# Shaping an antibody Fv against a Pedobacter receiver domain

The binder covers a patch of helices, strands and glycine-rich loops on a response regulator receiver domain-containing protein from Pedobacter. All structures and binding outcomes here are computer predictions, not measurements.

Target sequence: MEKVEILVVGCNPEILAVILRLINANEQWNATGAASYAETIDFLQSGTYSLLLLGAGLAEDEETGLRDFASANFPDLKIVDHFGGGSGLLFAEIYQALT

Starting Fv: VH: QVQLVQSGAELKKPGSSVKVSCKASGYTFTRGVMNWVKQAPGQGLEWIGRIFLESGYTHYNQDFKDKATLTVDKSTNTAYMELSSLRSEDTAVYYCARRARGGREDWGQGTLVTVSS VL: DIQMTQSPSTLSASVGDRVTITCKASENIDYDLSWYQQKPGKAPKLLIYGASSLHTGVPSRFSGSGSGTDFTLTISSLQPDDFATYYCGQDFDETLTFGQGTKVEVK

HC and LC mark the binder's heavy and light chain residues, numbered sequentially along each chain. Unmarked residues are the target's. Each step modifies the parent, the best design so far, which stays in place unless a change is kept.

## Step 1

Q: What does LC D32->L do in CDR-L1?

A: It is computed to be unfavorable. Leucine still rests against G86 but loses the aspartate's hydrogen bond to that backbone, suggesting that this loop prefers a polar partner.

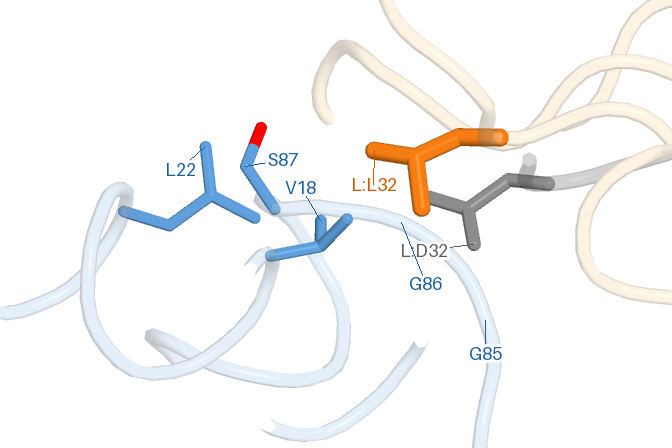
LC D32->L near G85, G86 and S87, with the old side chain gray, the new one orange and target residues blue. In every panel, a dashed line is a polar contact in that particular model; some don't hold up in repeat predictions, and the text doesn't count them.

## Step 2

Q: How does LC D91->L fare in CDR-L3?

A: The computed effect is unfavorable. Where aspartate only grazes L89, leucine packs against it and gains a backbone hydrogen bond with G88. However, LC Y31 leaves V18 and LC D32 loses its bond to G86, which may outweigh those gains.

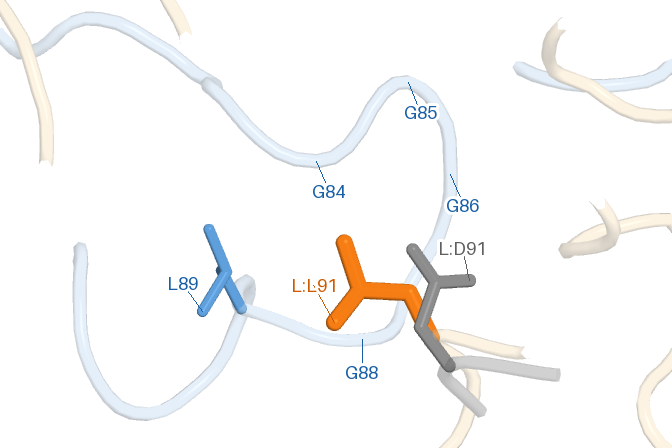
LC D91->L near G88 and L89.

## Step 3

Q: What about HC A100->R + LC F92->W + LC L96->Q?

A: The trio is computed to be favorable and is kept. At LC 92, tryptophan replaces glancing contacts with packing on V18, L22 and G86, plus backbone bonds to S87 and G88. HC R100 only brushes the target and LC Q96 has no lasting contact, while HC R99 gains a bond to the F83 backbone. No single change can be credited.

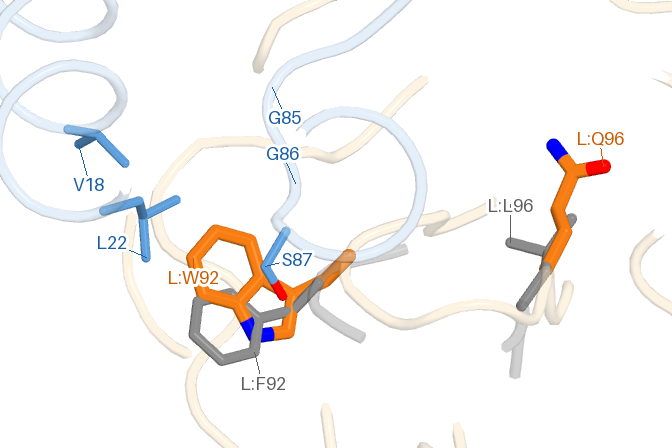
LC F92->W + LC L96->Q, with V18, L22, G86 and S87.

## Step 4

Q: What happens with HC R100->I in CDR-H3?

A: The prediction is unfavorable. Both residues merely skim F83, but neighboring HC R99 loses its bond to the F83 backbone. Arginine may help indirectly, by positioning the loop.

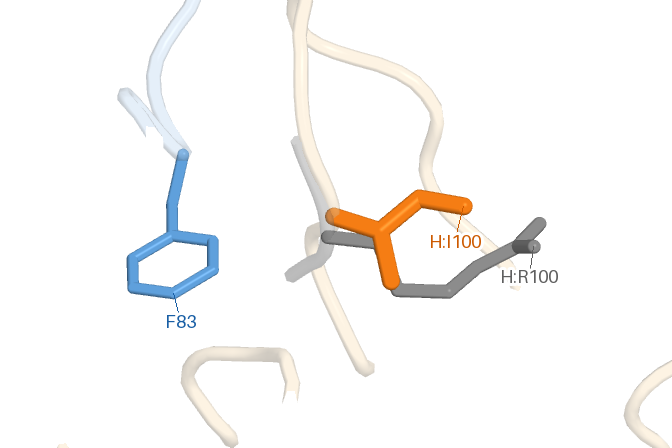
HC R100->I beside F83.

## Step 5

Q: And HC R104->L, further along that loop?

A: This is computed to be unfavorable. A faint contact with E63 disappears. HC R100 and HC R101 gain salt bridges, but HC G102 loses its backbone bond with H82, so a loop rearrangement may be responsible.

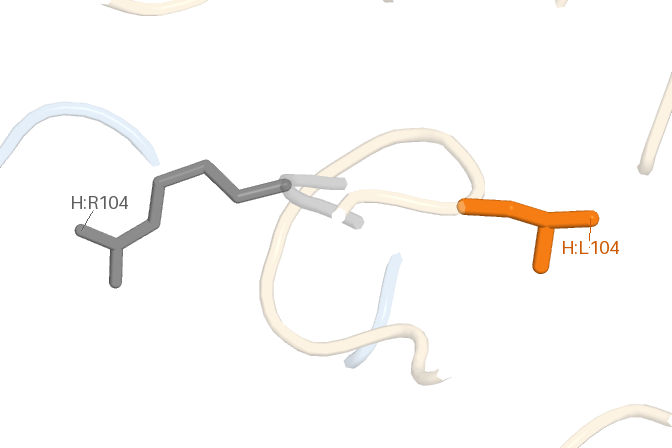
HC R104->L, with the old binder laid onto the new pose and no target residue close enough to draw.

## Step 6

Q: What follows from LC W92->T?

A: It is computed to be strongly favorable and becomes the parent. Threonine gives up tryptophan's packing and hardly reaches G88, yet LC D32 gains hydrogen bonds to S87 and HC R31 gains a salt bridge with E63. A smaller residue may let the surrounding loops settle better.

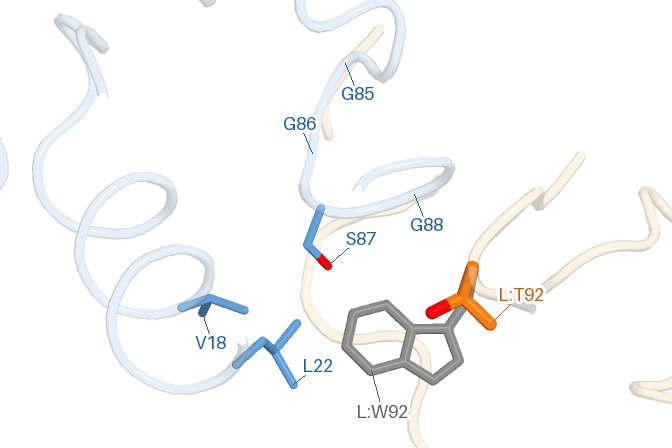
LC W92->T near V18, L22, S87 and G88.

## Step 7

Q: How does HC V33->I + HC S55->L + HC G102->Y turn out?

A: The computed result is strongly unfavorable. Isoleucine preserves packing on F83, but leucine trades serine's hydrogen bond to Q96 for simple contact. Tyrosine adds packing on F83, G84 and G85, while HC G103 loses its backbone bond with F83. The added bulk may not repay the lost bonds.

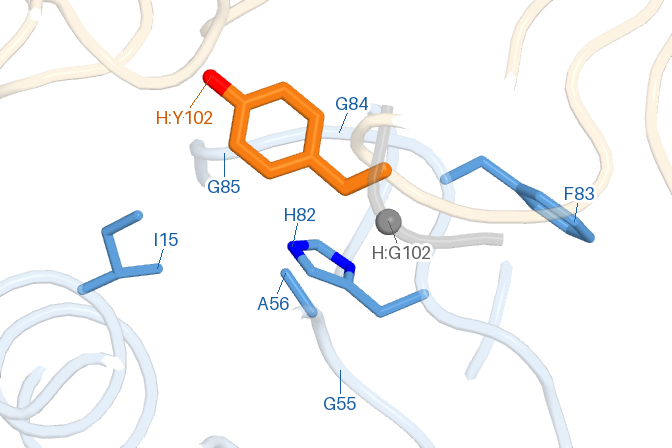
HC G102->Y near H82, F83, G84 and G85.

## Step 8

Q: What is the effect of HC F52->L + HC R101->E?

A: The pair is computed to be very unfavorable. In CDR-H2, leucine loses the ring's packing on F83, A92 and Q96. Glutamate forfeits arginine's bonds to the G55 and L58 backbones and puts negative charge beside E63 and D81. Repulsion and lost packing could both contribute.

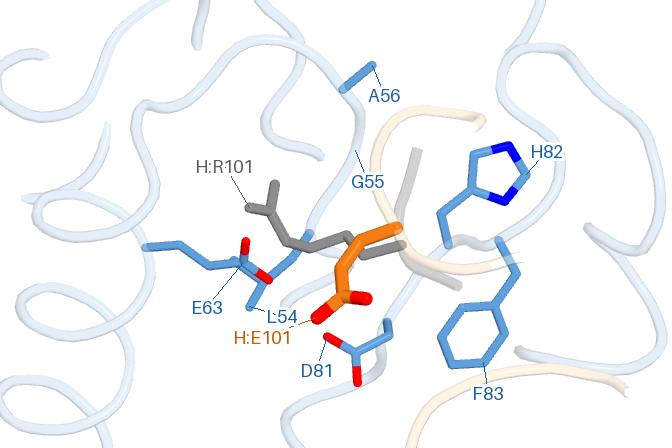
HC R101->E near L54, G55, E63 and D81.

## Step 9

Q: What does LC G50->Y do in CDR-L2?

A: It comes out strongly unfavorable in the computation. Glycine barely meets the target, whereas tyrosine packs on I15, G84 and G85. LC Y31 loses its own contact with I15, suggesting that the new ring crowds this spot.

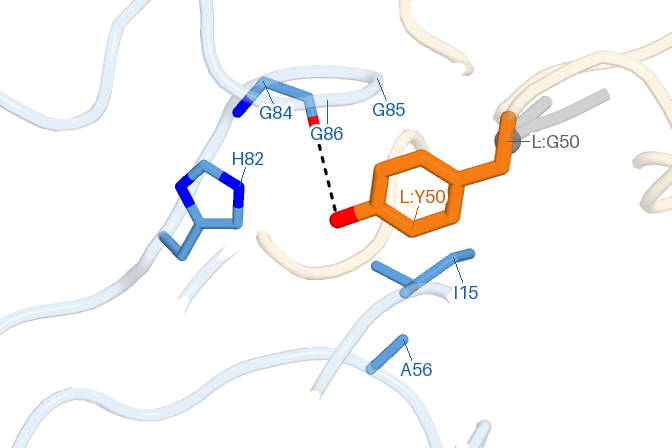
LC G50->Y near I15, G84 and G85.

## Step 10

Q: How about HC G32->A + LC D32->S?

A: The combination is computed to be favorable and is carried forward. Alanine, like glycine, only grazes F83. Serine exchanges aspartate's bonds to S87 and G88 for one to the G86 backbone, and packs on G85. HC F52 gains packing on L89, and HC Y57 on A92. A small polar residue plausibly suits this loop, though neither change is tested alone.

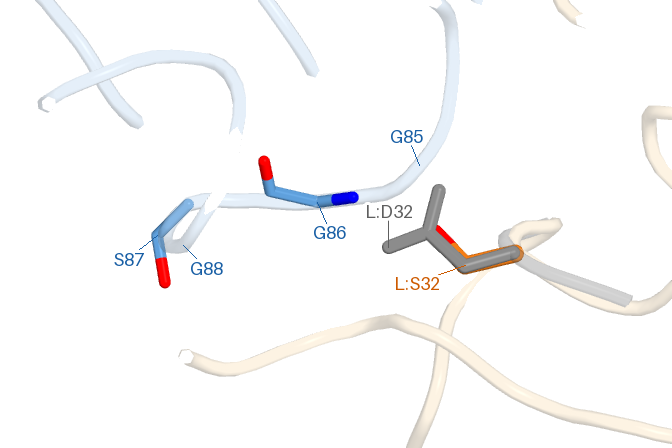
LC D32->S beside G85, G86, S87 and G88.

## Step 11

Q: What comes of HC L53->P + LC Y31->F + LC T92->F?

A: The prediction turns sharply unfavorable. HC 53 has no stable contact either way. Without its hydroxyl, LC 31 loses the bond to E14 and most packing on E14, I15 and V18. LC F92 reaches L22 but lacks the backbone bonds to S87 and G88 that threonine makes in this parent. Either loss may matter.

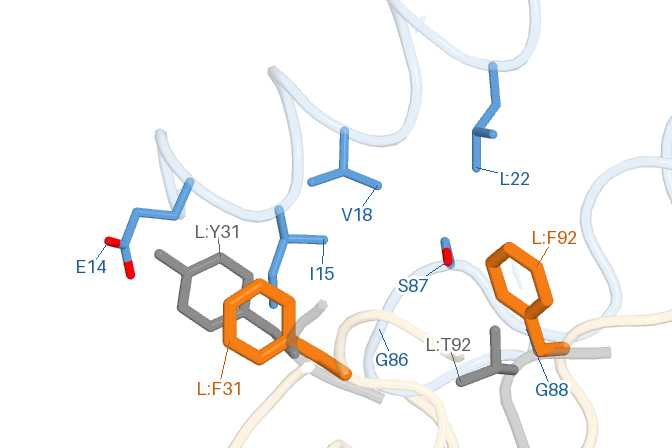
LC Y31->F + LC T92->F near E14, V18, L22 and S87.

## Step 12

Q: How does HC G102->D + HC G103->M + LC D91->N fare?

A: It is computed to be highly unfavorable. The new HC side chains reach A56, G84 and G85, but the glycines' backbone bonds with H82 and F83 vanish. LC 91 loses its backbone bond with G86. Glycine may permit a close approach that larger residues obstruct.

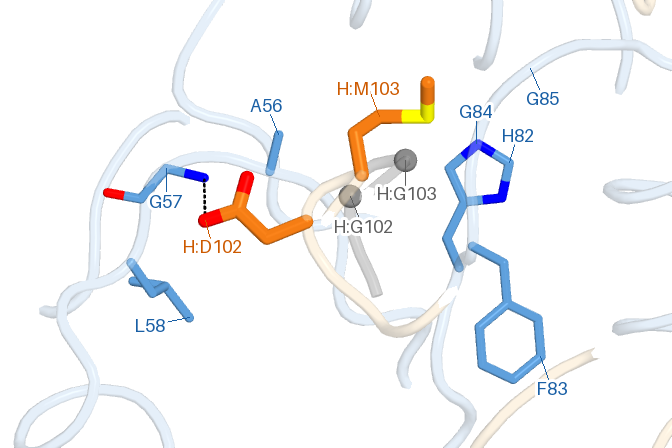
HC G102->D + HC G103->M near A56, H82, F83 and G84.

## Step 13

Q: What about HC A32->W + HC R50->K + HC G103->R?

A: These are computed to be strongly unfavorable. In the parent, HC A32 grazes F83, HC G103 bonds to its backbone, and HC R50 packs on L89. The variant cannot be placed reliably, so crowding around F83 is only a guess.

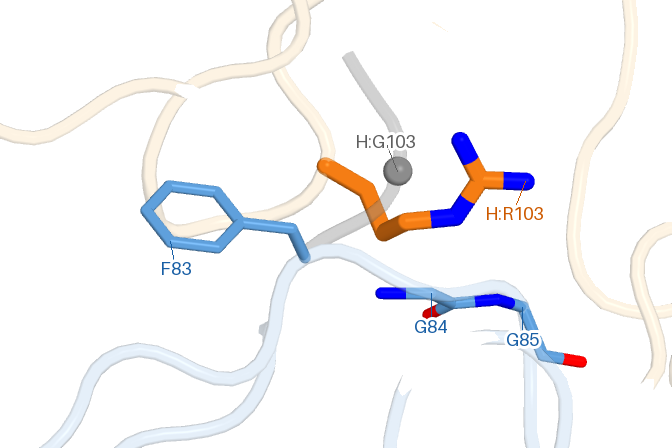
HC G103->R near F83, G84 and G85.

## Step 14

Q: What does LC D91->S do?

A: The computed outcome is unfavorable. The backbone bond with G86 goes, as does HC packing on L89 and A92 by two aromatic residues, although LC S32 gains hydrogen bonds. Aspartate may help hold the overall pose, consistent with the leucine and asparagine results.

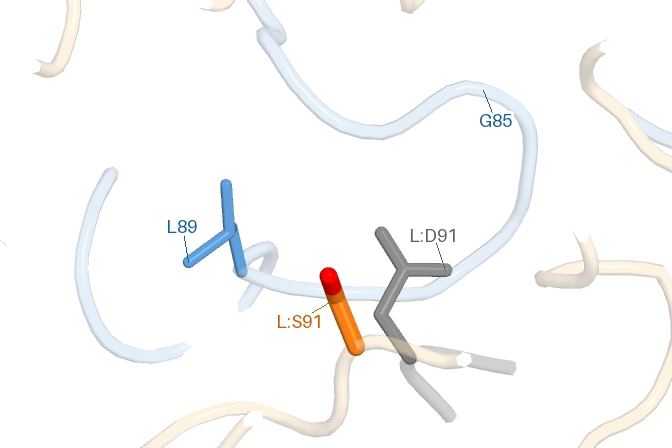
LC D91->S near G85 and L89.

## Step 15

Q: What happens with HC R31->Y in CDR-H1?

A: The swap is computed to be unfavorable. Tyrosine keeps contact with R67 and removes the positive charge beside it, but sacrifices salt bridges with E63 and D81. Those attractions apparently outweigh the repulsion.

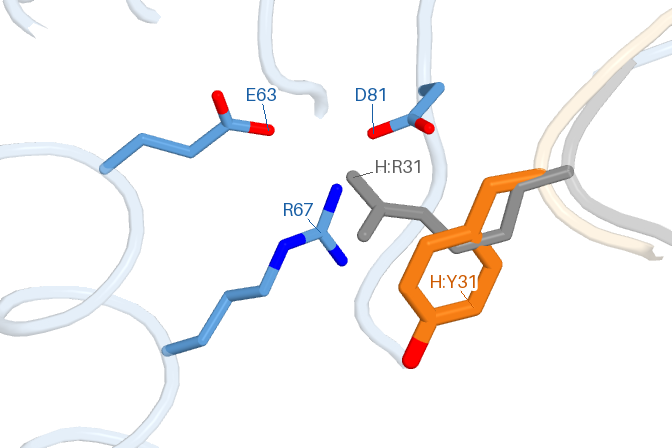
HC R31->Y with E63, R67 and D81.

## Step 16

Q: How does HC Y27->R + HC R101->K + LC D30->L perform?

A: The set is computed to be very unfavorable. HC 27 stays out of contact. Lysine retains arginine's contacts and forms a salt bridge with E63, though HC G102 loses its bond with H82. LC 30 shifts from V18 to L22 and S87, losing its salt bridge with R21. That loss is a plausible but unproven cause.

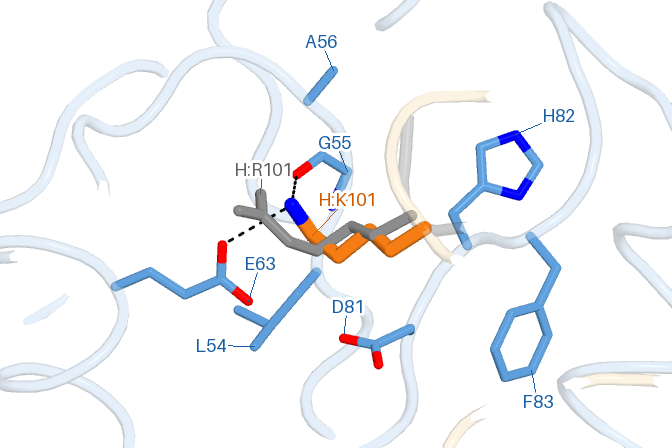
HC R101->K near L54, G55, E63 and D81.

## Step 17

Q: What results from HC F52->K + LC D30->W + LC Y31->R?

A: The prediction is strongly unfavorable. These changes replace the residues that pack on L89 and A92, pair with R21 and bond to E14. No trustworthy pose emerges, so new contacts cannot explain the result.

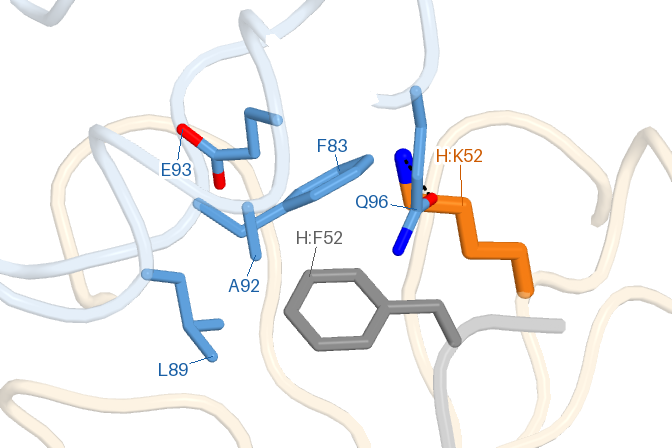
HC F52->K near F83, L89 and A92.

## Step 18

Q: What does LC Y31->L do?

A: It is computed to be unfavorable. Leucine keeps the packing on E14, I15 and V18 but cannot hydrogen-bond to E14, and HC Y57 slips off A92. As with phenylalanine, the missing hydroxyl probably matters.

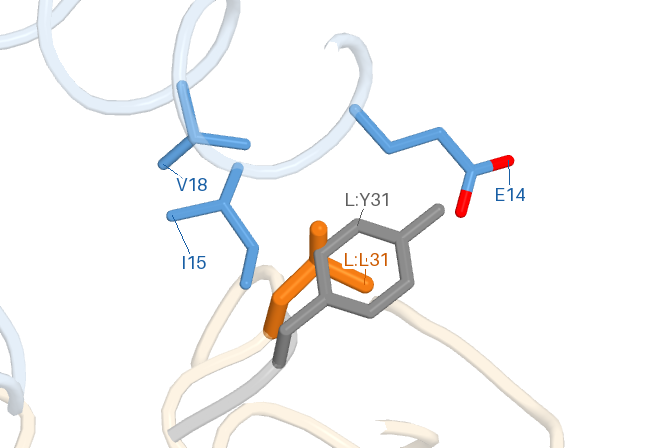
LC Y31->L with E14, I15 and V18.

## What this target wants

The best design comes from step 10 and carries HC G32->A + HC A100->R + LC D32->S + LC F92->T + LC L96->Q. It is computed to be far more favorable than the start, with a confidently predicted interface.

Final Fv: VH: QVQLVQSGAELKKPGSSVKVSCKASGYTFTRAVMNWVKQAPGQGLEWIGRIFLESGYTHYNQDFKDKATLTVDKSTNTAYMELSSLRSEDTAVYYCARRRRGGREDWGQGTLVTVSS VL: DIQMTQSPSTLSASVGDRVTITCKASENIDYSLSWYQQKPGKAPKLLIYGASSLHTGVPSRFSGSGSGTDFTLTISSLQPDDFATYYCGQDTDETQTFGQGTKVEVK

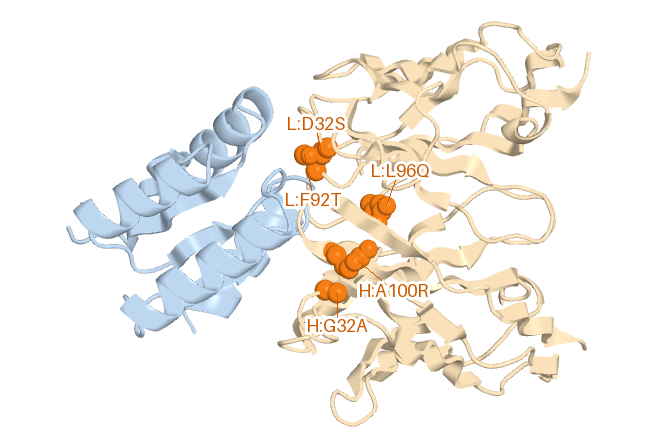
The final complex, with the target pale blue, the binder pale orange and side chains that differ from the start as orange spheres.

The predictions favor arginine at HC 31 and HC 101, facing acidic E63 and D81, and at the supporting positions HC 100 and HC 104. Along the stretch from H82 to G88, they favor backbone hydrogen bonding through HC R99, HC G102, HC G103, LC S32, LC D91 and LC T92, with glycine at LC 50 leaving room.

On the helices, the preferred design uses tyrosine at LC 31 for E14, I15 and V18, aspartate at LC 30 for R21, aromatic HC F52 and HC Y57 for L89 and A92, and serine at HC 55 for Q96. Several of these preferences rest only on combined changes.

The predictions argue against bulk beside the glycine-rich loop, negative charge near E63 and D81, and giving up hydrogen bonds or salt bridges for extra hydrophobic contact.